# Substitutions in a minibinder against a Burkholderia GYD family protein

The target is a GYD family protein from Burkholderia.

Target sequence: MPAFVMLTRLSSDAVKTPGKLAELEHHAIHRLQKTCGPVEWVHNFALMGGYDYLDIFIAPDLDTAFKISAGMRTLGHASVEIFPAVDWKTFKALVATLG

Starting binder sequence: SKIEAEENKRLAKVAPKYARRLLKLVKKGGDMKKEYKKVLKEFIKSAKKAGISEDNEAASYFAFSAKSLSSKHERMRDGAVAALKKFAAN

Predicted structure:
Amino acid sequence: MPAFVMLTRLSSDAVKTPGKLAELEHHAIHRLQKTCGPVEWVHNFALMGGYDYLDIFIAPDLDTAFKISAGMRTLGHASVEIFPAVDWKTFKALVATLG
Amino acid sequence: SKIEAEENKRLAKVAPKYARRLLKLVKKGGDMKKEYKKVLKEFIKSAKKAGISEDNEAASYFAFSAKSLSSKHERMRDGAVAALKKFAAN
């Protein structure tokens, strides 16, 4: 089950209304998940640097992760970057096979 | 459409009771996953008895919101609560 890290930058208008944005996100995710099946939302943090949100979700494949990213970008109040991710144990196993 | 509008009128009569029950469980706090599932099952039965299609968008959104109450992701839980508050306000 692949994991994805999603980093979000909110527009200045969106930062002023975070409760409204959470509702808009919830509605958008509902519509998206009707076409790509269930996605597990695992972690969230508010950030104090160049990004505003860090989210971690588990999705079955890359197509689903792209649909989530595109849907969030369509809200117009955020820019989104997505990174496929593996846990540290998996990374160590992959590196051990190099060579 | 006229059929969708009629179903949404019926949903506005059915959903508030179940939304309020879910919101009470949220206020209790703790692990309420089994209780959320029970309320959702009862909502689905009641909606079917009221002639609301399984494809009805608002009913599907209610179900998604009820399921999201069990999410580990707090902002997903917040969005679900906001959605349920709107259902309860009808």

Every structure and outcome here is a computed view of the interface, and none is a laboratory measurement.

## Variant 1: R75Y

R75Y vs. the parent sequence, here the starting design: predicted to be much weaker. In the parent, R75 on the binder's fourth helix forms salt bridges with target E25 and D55, lies against target Y53, and hydrogen bonds to target N44 through its backbone. With tyrosine there, the binder has no reliable placement on the target, so new contacts cannot be read. A neutral ring cannot pair with carboxylates as arginine does, which is a likely part of the loss. R75 stays.

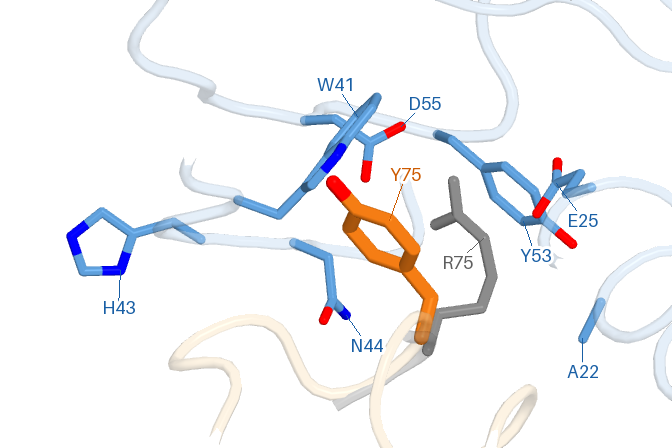
R75Y is laid onto the parent's pose near target E25, N44, Y53 and D55, with the old side chain gray, the new one orange and target residues blue. Each close-up shows one of several predicted models, with close polar atoms joined by dashes; the text follows the consensus of the predictions, so the two can differ.

## Variant 2: E57M

With E57M installed, the binder is predicted to prove far inferior. Binder E57, on the third helix, forms salt bridges with R31 and K34 on a target helix. The methionine variant yields no trustworthy model of the complex. Methionine has a similar reach but no charge, so the result suggests that this basic patch needs an acidic partner. The parent sequence is unchanged.

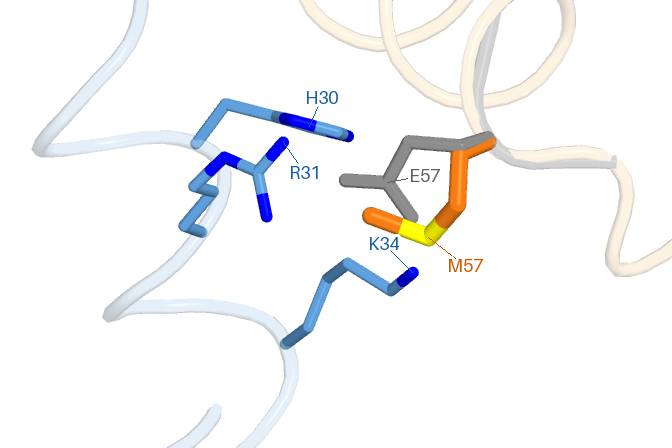
E57M is overlaid on the parent's pose beside target H30, R31 and K34.

## Variant 3: F64E

Change: F64E. Predicted effect on the binder's hold on the target: looser. The ring of F64, on the binder's third helix, rests against target H26, I29 and H30, whereas glutamate keeps only the contact with H30. Binder E57 gains a hydrogen bond to H30, but binder H73 and the R75 backbone lose theirs to target N44. A carboxylate is probably a poor cover for a surface made of an isoleucine and histidine rings. F64 is retained.

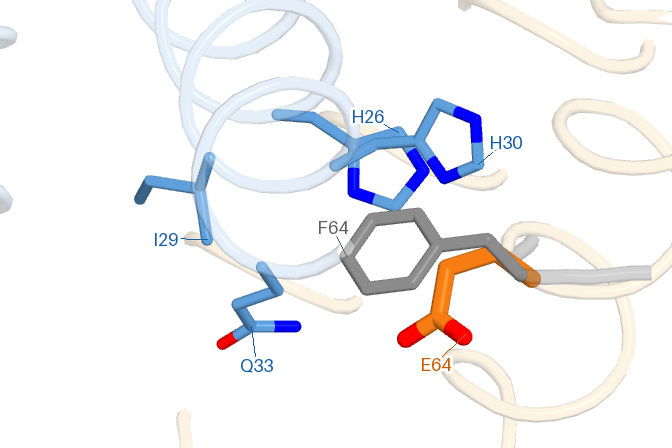
F64E is shown with target H26, I29, H30 and Q33.

## Variant 4: R75L

The predicted affinity conferred by R75L trails that of the parent sequence by a wide margin. No dependable pose emerges for this variant. Leucine might in principle lie against target Y53, but it is short and nonpolar and cannot replace the salt bridges to target E25 and D55. An aliphatic side chain thus appears no more suitable than an aromatic one, and the substitution is dropped.

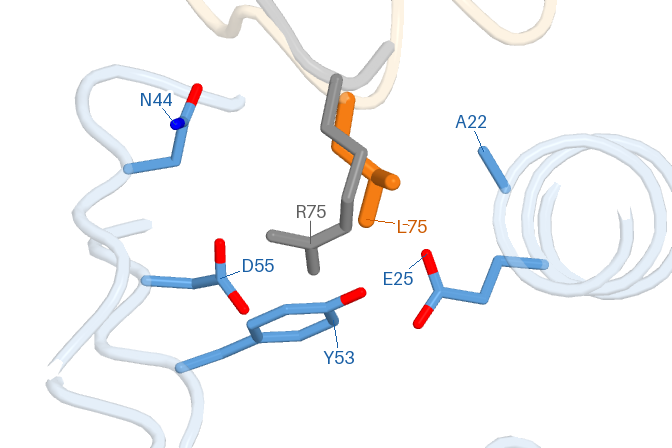
R75L is superposed on the parent's pose among target A22, E25, N44, Y53 and D55.

## Variant 5: G79A

Carrying G79A, the binder is, in relation to the parent sequence, improved in predicted binding. G79, on the binder's fourth helix, only grazes target A22 and H26, while the methyl group of alanine settles against both.

The surroundings also adjust. Binder Y61 and S68 gain hydrogen bonds to target H26, and S68 packs against it as well. Binder S65 loses its hydrogen bond to H26, and binder K86 stops packing on target E23. The methyl probably fills a small gap, and alanine also favors a helix more than glycine does. G79A enters the parent sequence.

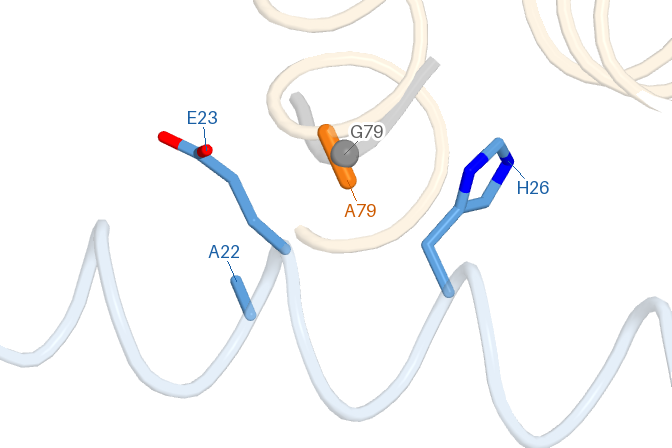
G79A is shown next to target A22, E23 and H26.

## Variant 6: A59L

Now, when it comes to A59L, predicted binding to the target stays about where it was. Position 59 is on the binder's third helix, but neither alanine nor leucine makes a lasting contact with the target there. Elsewhere, binder H73 loses its hydrogen bond to target N44 and binder M76 comes away from target H26, with no evident net cost. Extra hydrophobic bulk seems to add little where it does not meet the target. A59L is not kept.

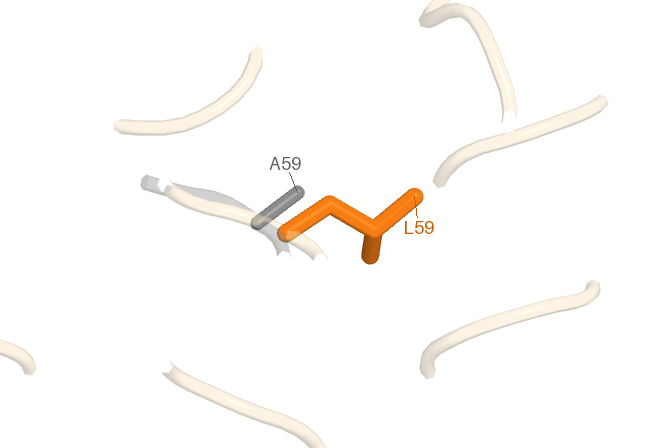
A59L is shown with no target residue near enough to be drawn.

## Variant 7: A79L

A79L vs. the parent sequence: predicted to be far weaker. Binder A79 sits against target A22 and H26, and with leucine in its place the complex cannot be modelled with confidence. Taken with G79A, this suggests a narrow size limit: glycine leaves a gap, alanine fills it, and a branched side chain probably pushes the helices apart. A79 stays.

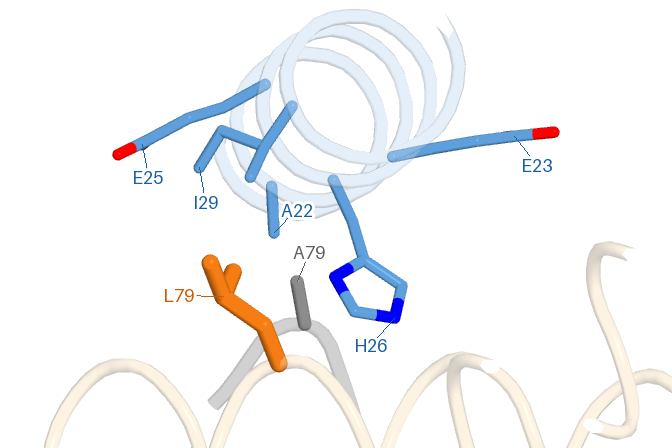
A79L is shown with target A22, E23, E25, H26 and I29.

## Variant 8: R20K and E74S

With R20K and E74S installed, the binder is expected to prove superior. Position 20, on the binder's first helix, has no persistent target contact as arginine or lysine. At the start of the fourth helix, binder E74 hydrogen bonds to target N44 only through its backbone. Serine keeps that bond and adds one from its side chain, while the backbone bond from binder R75 to N44 disappears.

A short hydroxyl side chain is a plausible partner for a nearby asparagine amide. The contacts point toward E74S, but neither substitution is tested alone, so the gain belongs to the pair. Both are carried forward.

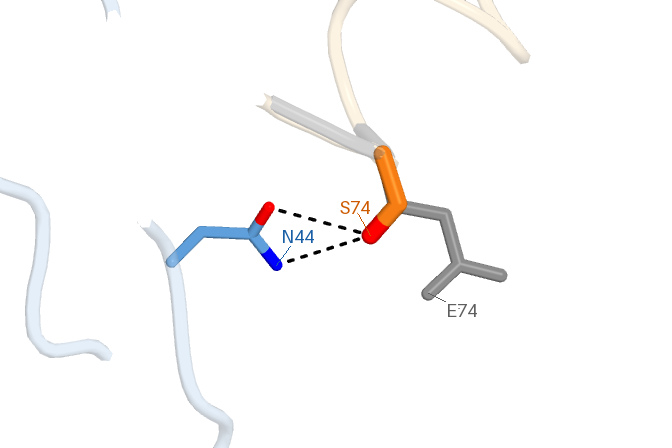
E74S is shown beside target N44.

## Variant 9: K72W and S74N

Change: K72W with S74N. Predicted effect on the binder's hold on the target: much looser. K72, in the binder loop between the third and fourth helices, lies against V42 on a target strand. Tryptophan, despite its size, only brushes target W41 and V42. Binder N74 still hydrogen bonds to target N44 through its side chain but lacks the backbone bond that S74 makes.

The larger residues may disturb how the loop and the start of the helix meet the strand, though their effects cannot be separated. Neither is adopted.

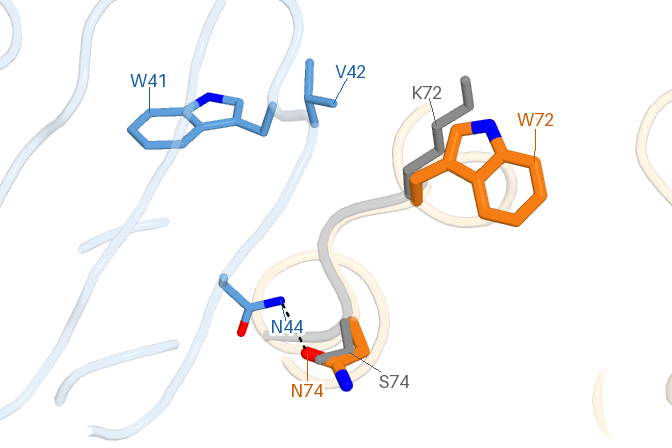
K72W and S74N are shown with target W41, V42 and N44.

## Variant 10: F64E and K72E

The modelled affinity conferred by F64E and K72E falls far short of the parent's. Binder E64 again touches only target H30, giving up H26 and I29. Binder E72 makes just glancing contact with target W41 and V42, where lysine packs on V42. A new hydrogen bond from binder S60 to target K34 does not compensate.

F64E is unfavorable alone in an earlier parent, so it probably contributes here. The charge reversal near target E40 could add to the loss, but K72E is not isolated. Both are discarded.

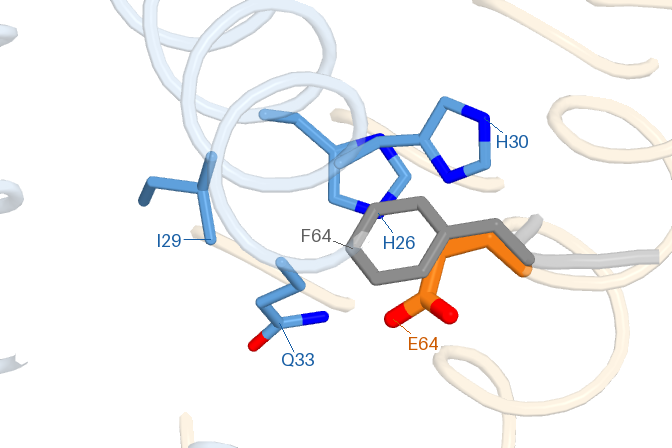
F64E is drawn with target H26, I29, H30 and Q33.

## Variant 11: S71Y

Carrying S71Y, the binder is improved in computed binding relative to the parent sequence. In the binder's loop, S71 hydrogen bonds to the backbone of target W41. Tyrosine reaches the backbone of target V39 instead and lays its ring against target E40 and W41.

Binder H73 regains a backbone-to-backbone hydrogen bond with W41, and the R75 backbone bonds to target N44 again, while binder K72 leaves target V42. Tyrosine probably suits this strand edge because it keeps a hydroxyl and adds a broad packing surface. S71Y joins the parent sequence.

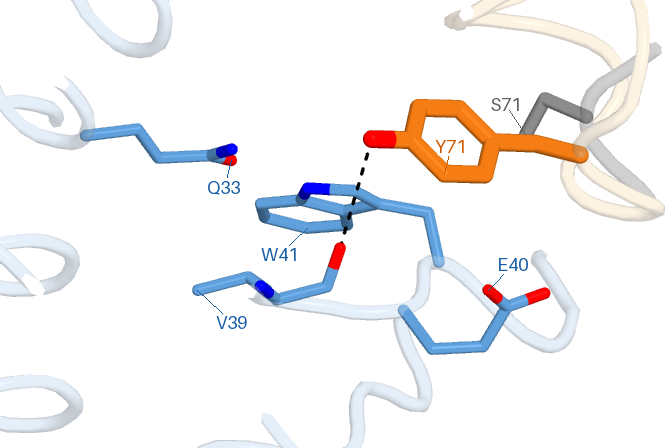
S71Y is shown with target Q33, V39, E40 and W41.

## Variant 12: Y61T

Now, when it comes to Y61T, predicted binding to the target gets worse. Y61, on the binder's third helix, spreads across target H26, H27 and H30, with a side-chain hydrogen bond to H26 and a backbone one to H30. Threonine hardly reaches even H30. It has a hydroxyl too, but apparently lacks the length and flat surface to cover these histidines. Binder K72 returns to target V42 without making up the difference. Y61 stays.

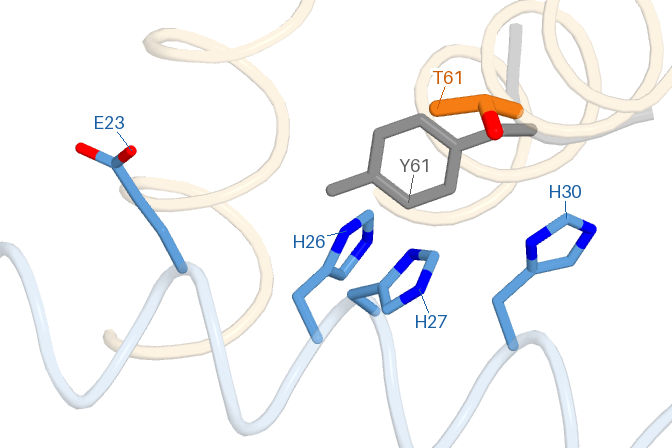
Y61T is shown facing target E23, H26, H27 and H30.

## Variant 13: Y61N

Y61N vs. the parent sequence: predicted to be weaker. Asparagine only skims target H27 and H30 and makes none of the tyrosine's hydrogen bonds. Binder S68 also stops packing on target H26, while binder K72 again meets target V42. Together with Y61T, this implies that a small polar group cannot stand in for the ring. The parent sequence is kept.

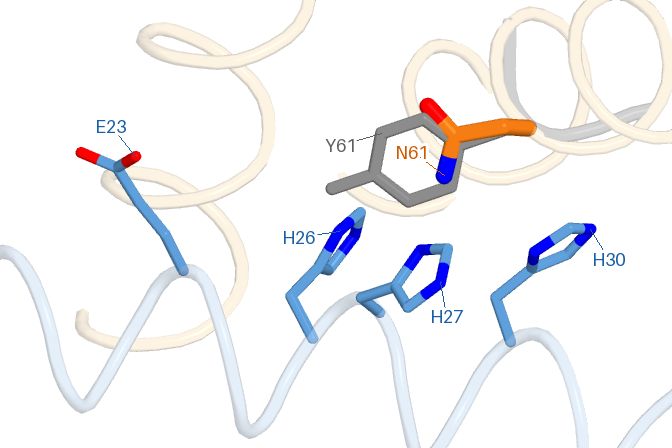
Y61N is drawn alongside target E23, H26, H27 and H30.

## Variant 14: F64M and R75K

With F64M and R75K installed, the binder is predicted to prove greatly inferior. Binder M64 still packs on target H26, I29 and H30. Binder K75 keeps the salt bridges to target E25 and D55, but loses the arginine's packing on target A22 and Y53 and its backbone bond to target N44. The binder shifts on the target, and its H73 loses the backbone bond to target W41 and its packing on W41 and H43.

Charge alone may be insufficient at position 75, since lysine lacks the flat guanidinium group. F64M could also drive the shift, so neither substitution can be singled out. Both are left behind.

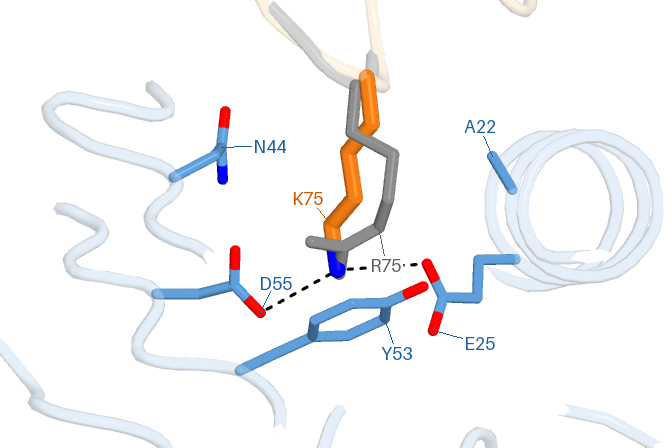
R75K is shown among target A22, E25, N44, Y53 and D55.

## Variant 15: S74A and R75M

Change: S74A with R75M. Predicted effect on the binder's hold on the target: far looser. The variant has no credible docked arrangement. Alanine removes the binder hydroxyl that bonds to target N44, and methionine keeps much of arginine's length without the charge that pairs with target E25 and D55. The loss fits the other results at position 75, although the share due to S74A is unknown. S74 and R75 remain.

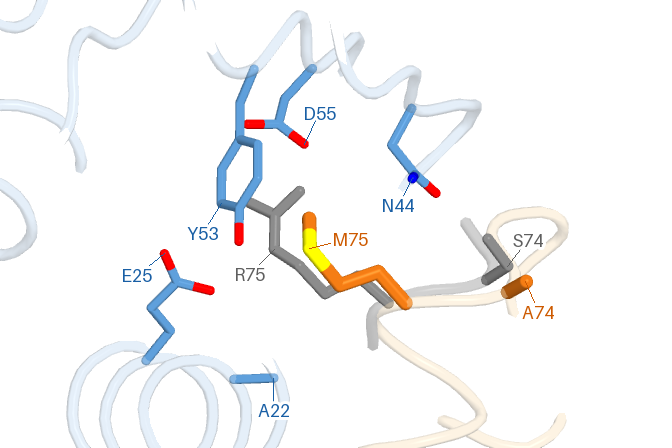
S74A and R75M are laid onto the parent's pose near target E25, N44, Y53 and D55.

## Variant 16: R75N

The expected affinity conferred by R75N lies far below that of the parent sequence. Binder N75 makes only faint contact with target N44, and the salt bridges and packing of arginine are gone. The loss spreads: binder H73 no longer hydrogen bonds to N44, and binder A79 and A82 lift away from target A22 and E23. Asparagine is polar but short and neutral, and the wider changes suggest that R75 helps seat the fourth helix. R75N is not kept.

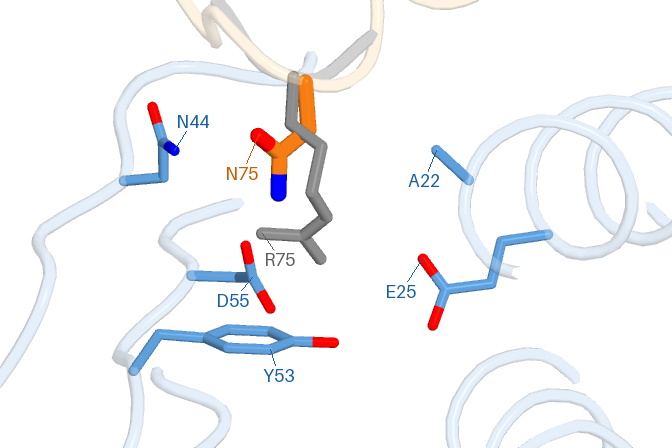
R75N is shown with target A22, E25, N44, Y53 and D55.

## The final design

The best design is variant 11, which carries R20K, S71Y, E74S and G79A. Its interface is modelled with confidence, and it is predicted to bind far better than the starting design.

Final binder sequence: SKIEAEENKRLAKVAPKYAKRLLKLVKKGGDMKKEYKKVLKEFIKSAKKAGISEDNEAASYFAFSAKSLSYKHSRMRDAAVAALKKFAAN

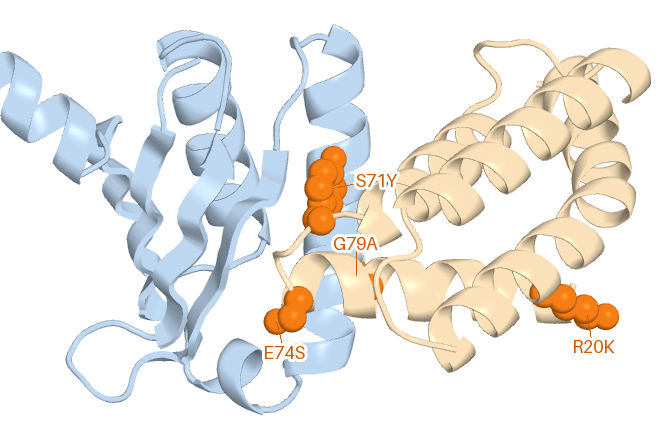
The whole final complex is shown with the target pale blue, the binder pale orange and the side chains that differ from the start as orange spheres.

## What this target wants from a binder

The predictions favor charge pairing at both ends of the site. Binder R75 engages target E25 and D55 while packing on A22 and Y53, and every variant that replaces it fares far worse. Binder E57 supplies the acid for target K34.

Along the target helix bearing H26, I29 and H30, the models favor aromatic rings at binder Y61 and F64, and a side chain as small as alanine at position 79. Binder S60, S68 and M76 add contacts here, and A82 and K86 meet target E23, though none of these five is varied.

At the target strand, the predictions favor binder Y71 against E40 and W41. Binder H73, also never varied, bonds to target W41, N44 and D55. Binder S74 hydrogen bonds to N44, although its benefit is seen only together with R20K.

The predictions argue against neutral residues at binder positions 57 and 75, small polar residues at 61, an acid at 64 and bulk at 79. Lysine at 75 and tryptophan or glutamate at 72 are suspect, but appear only in pairs. Enlarging position 59, away from the target, brings no predicted gain.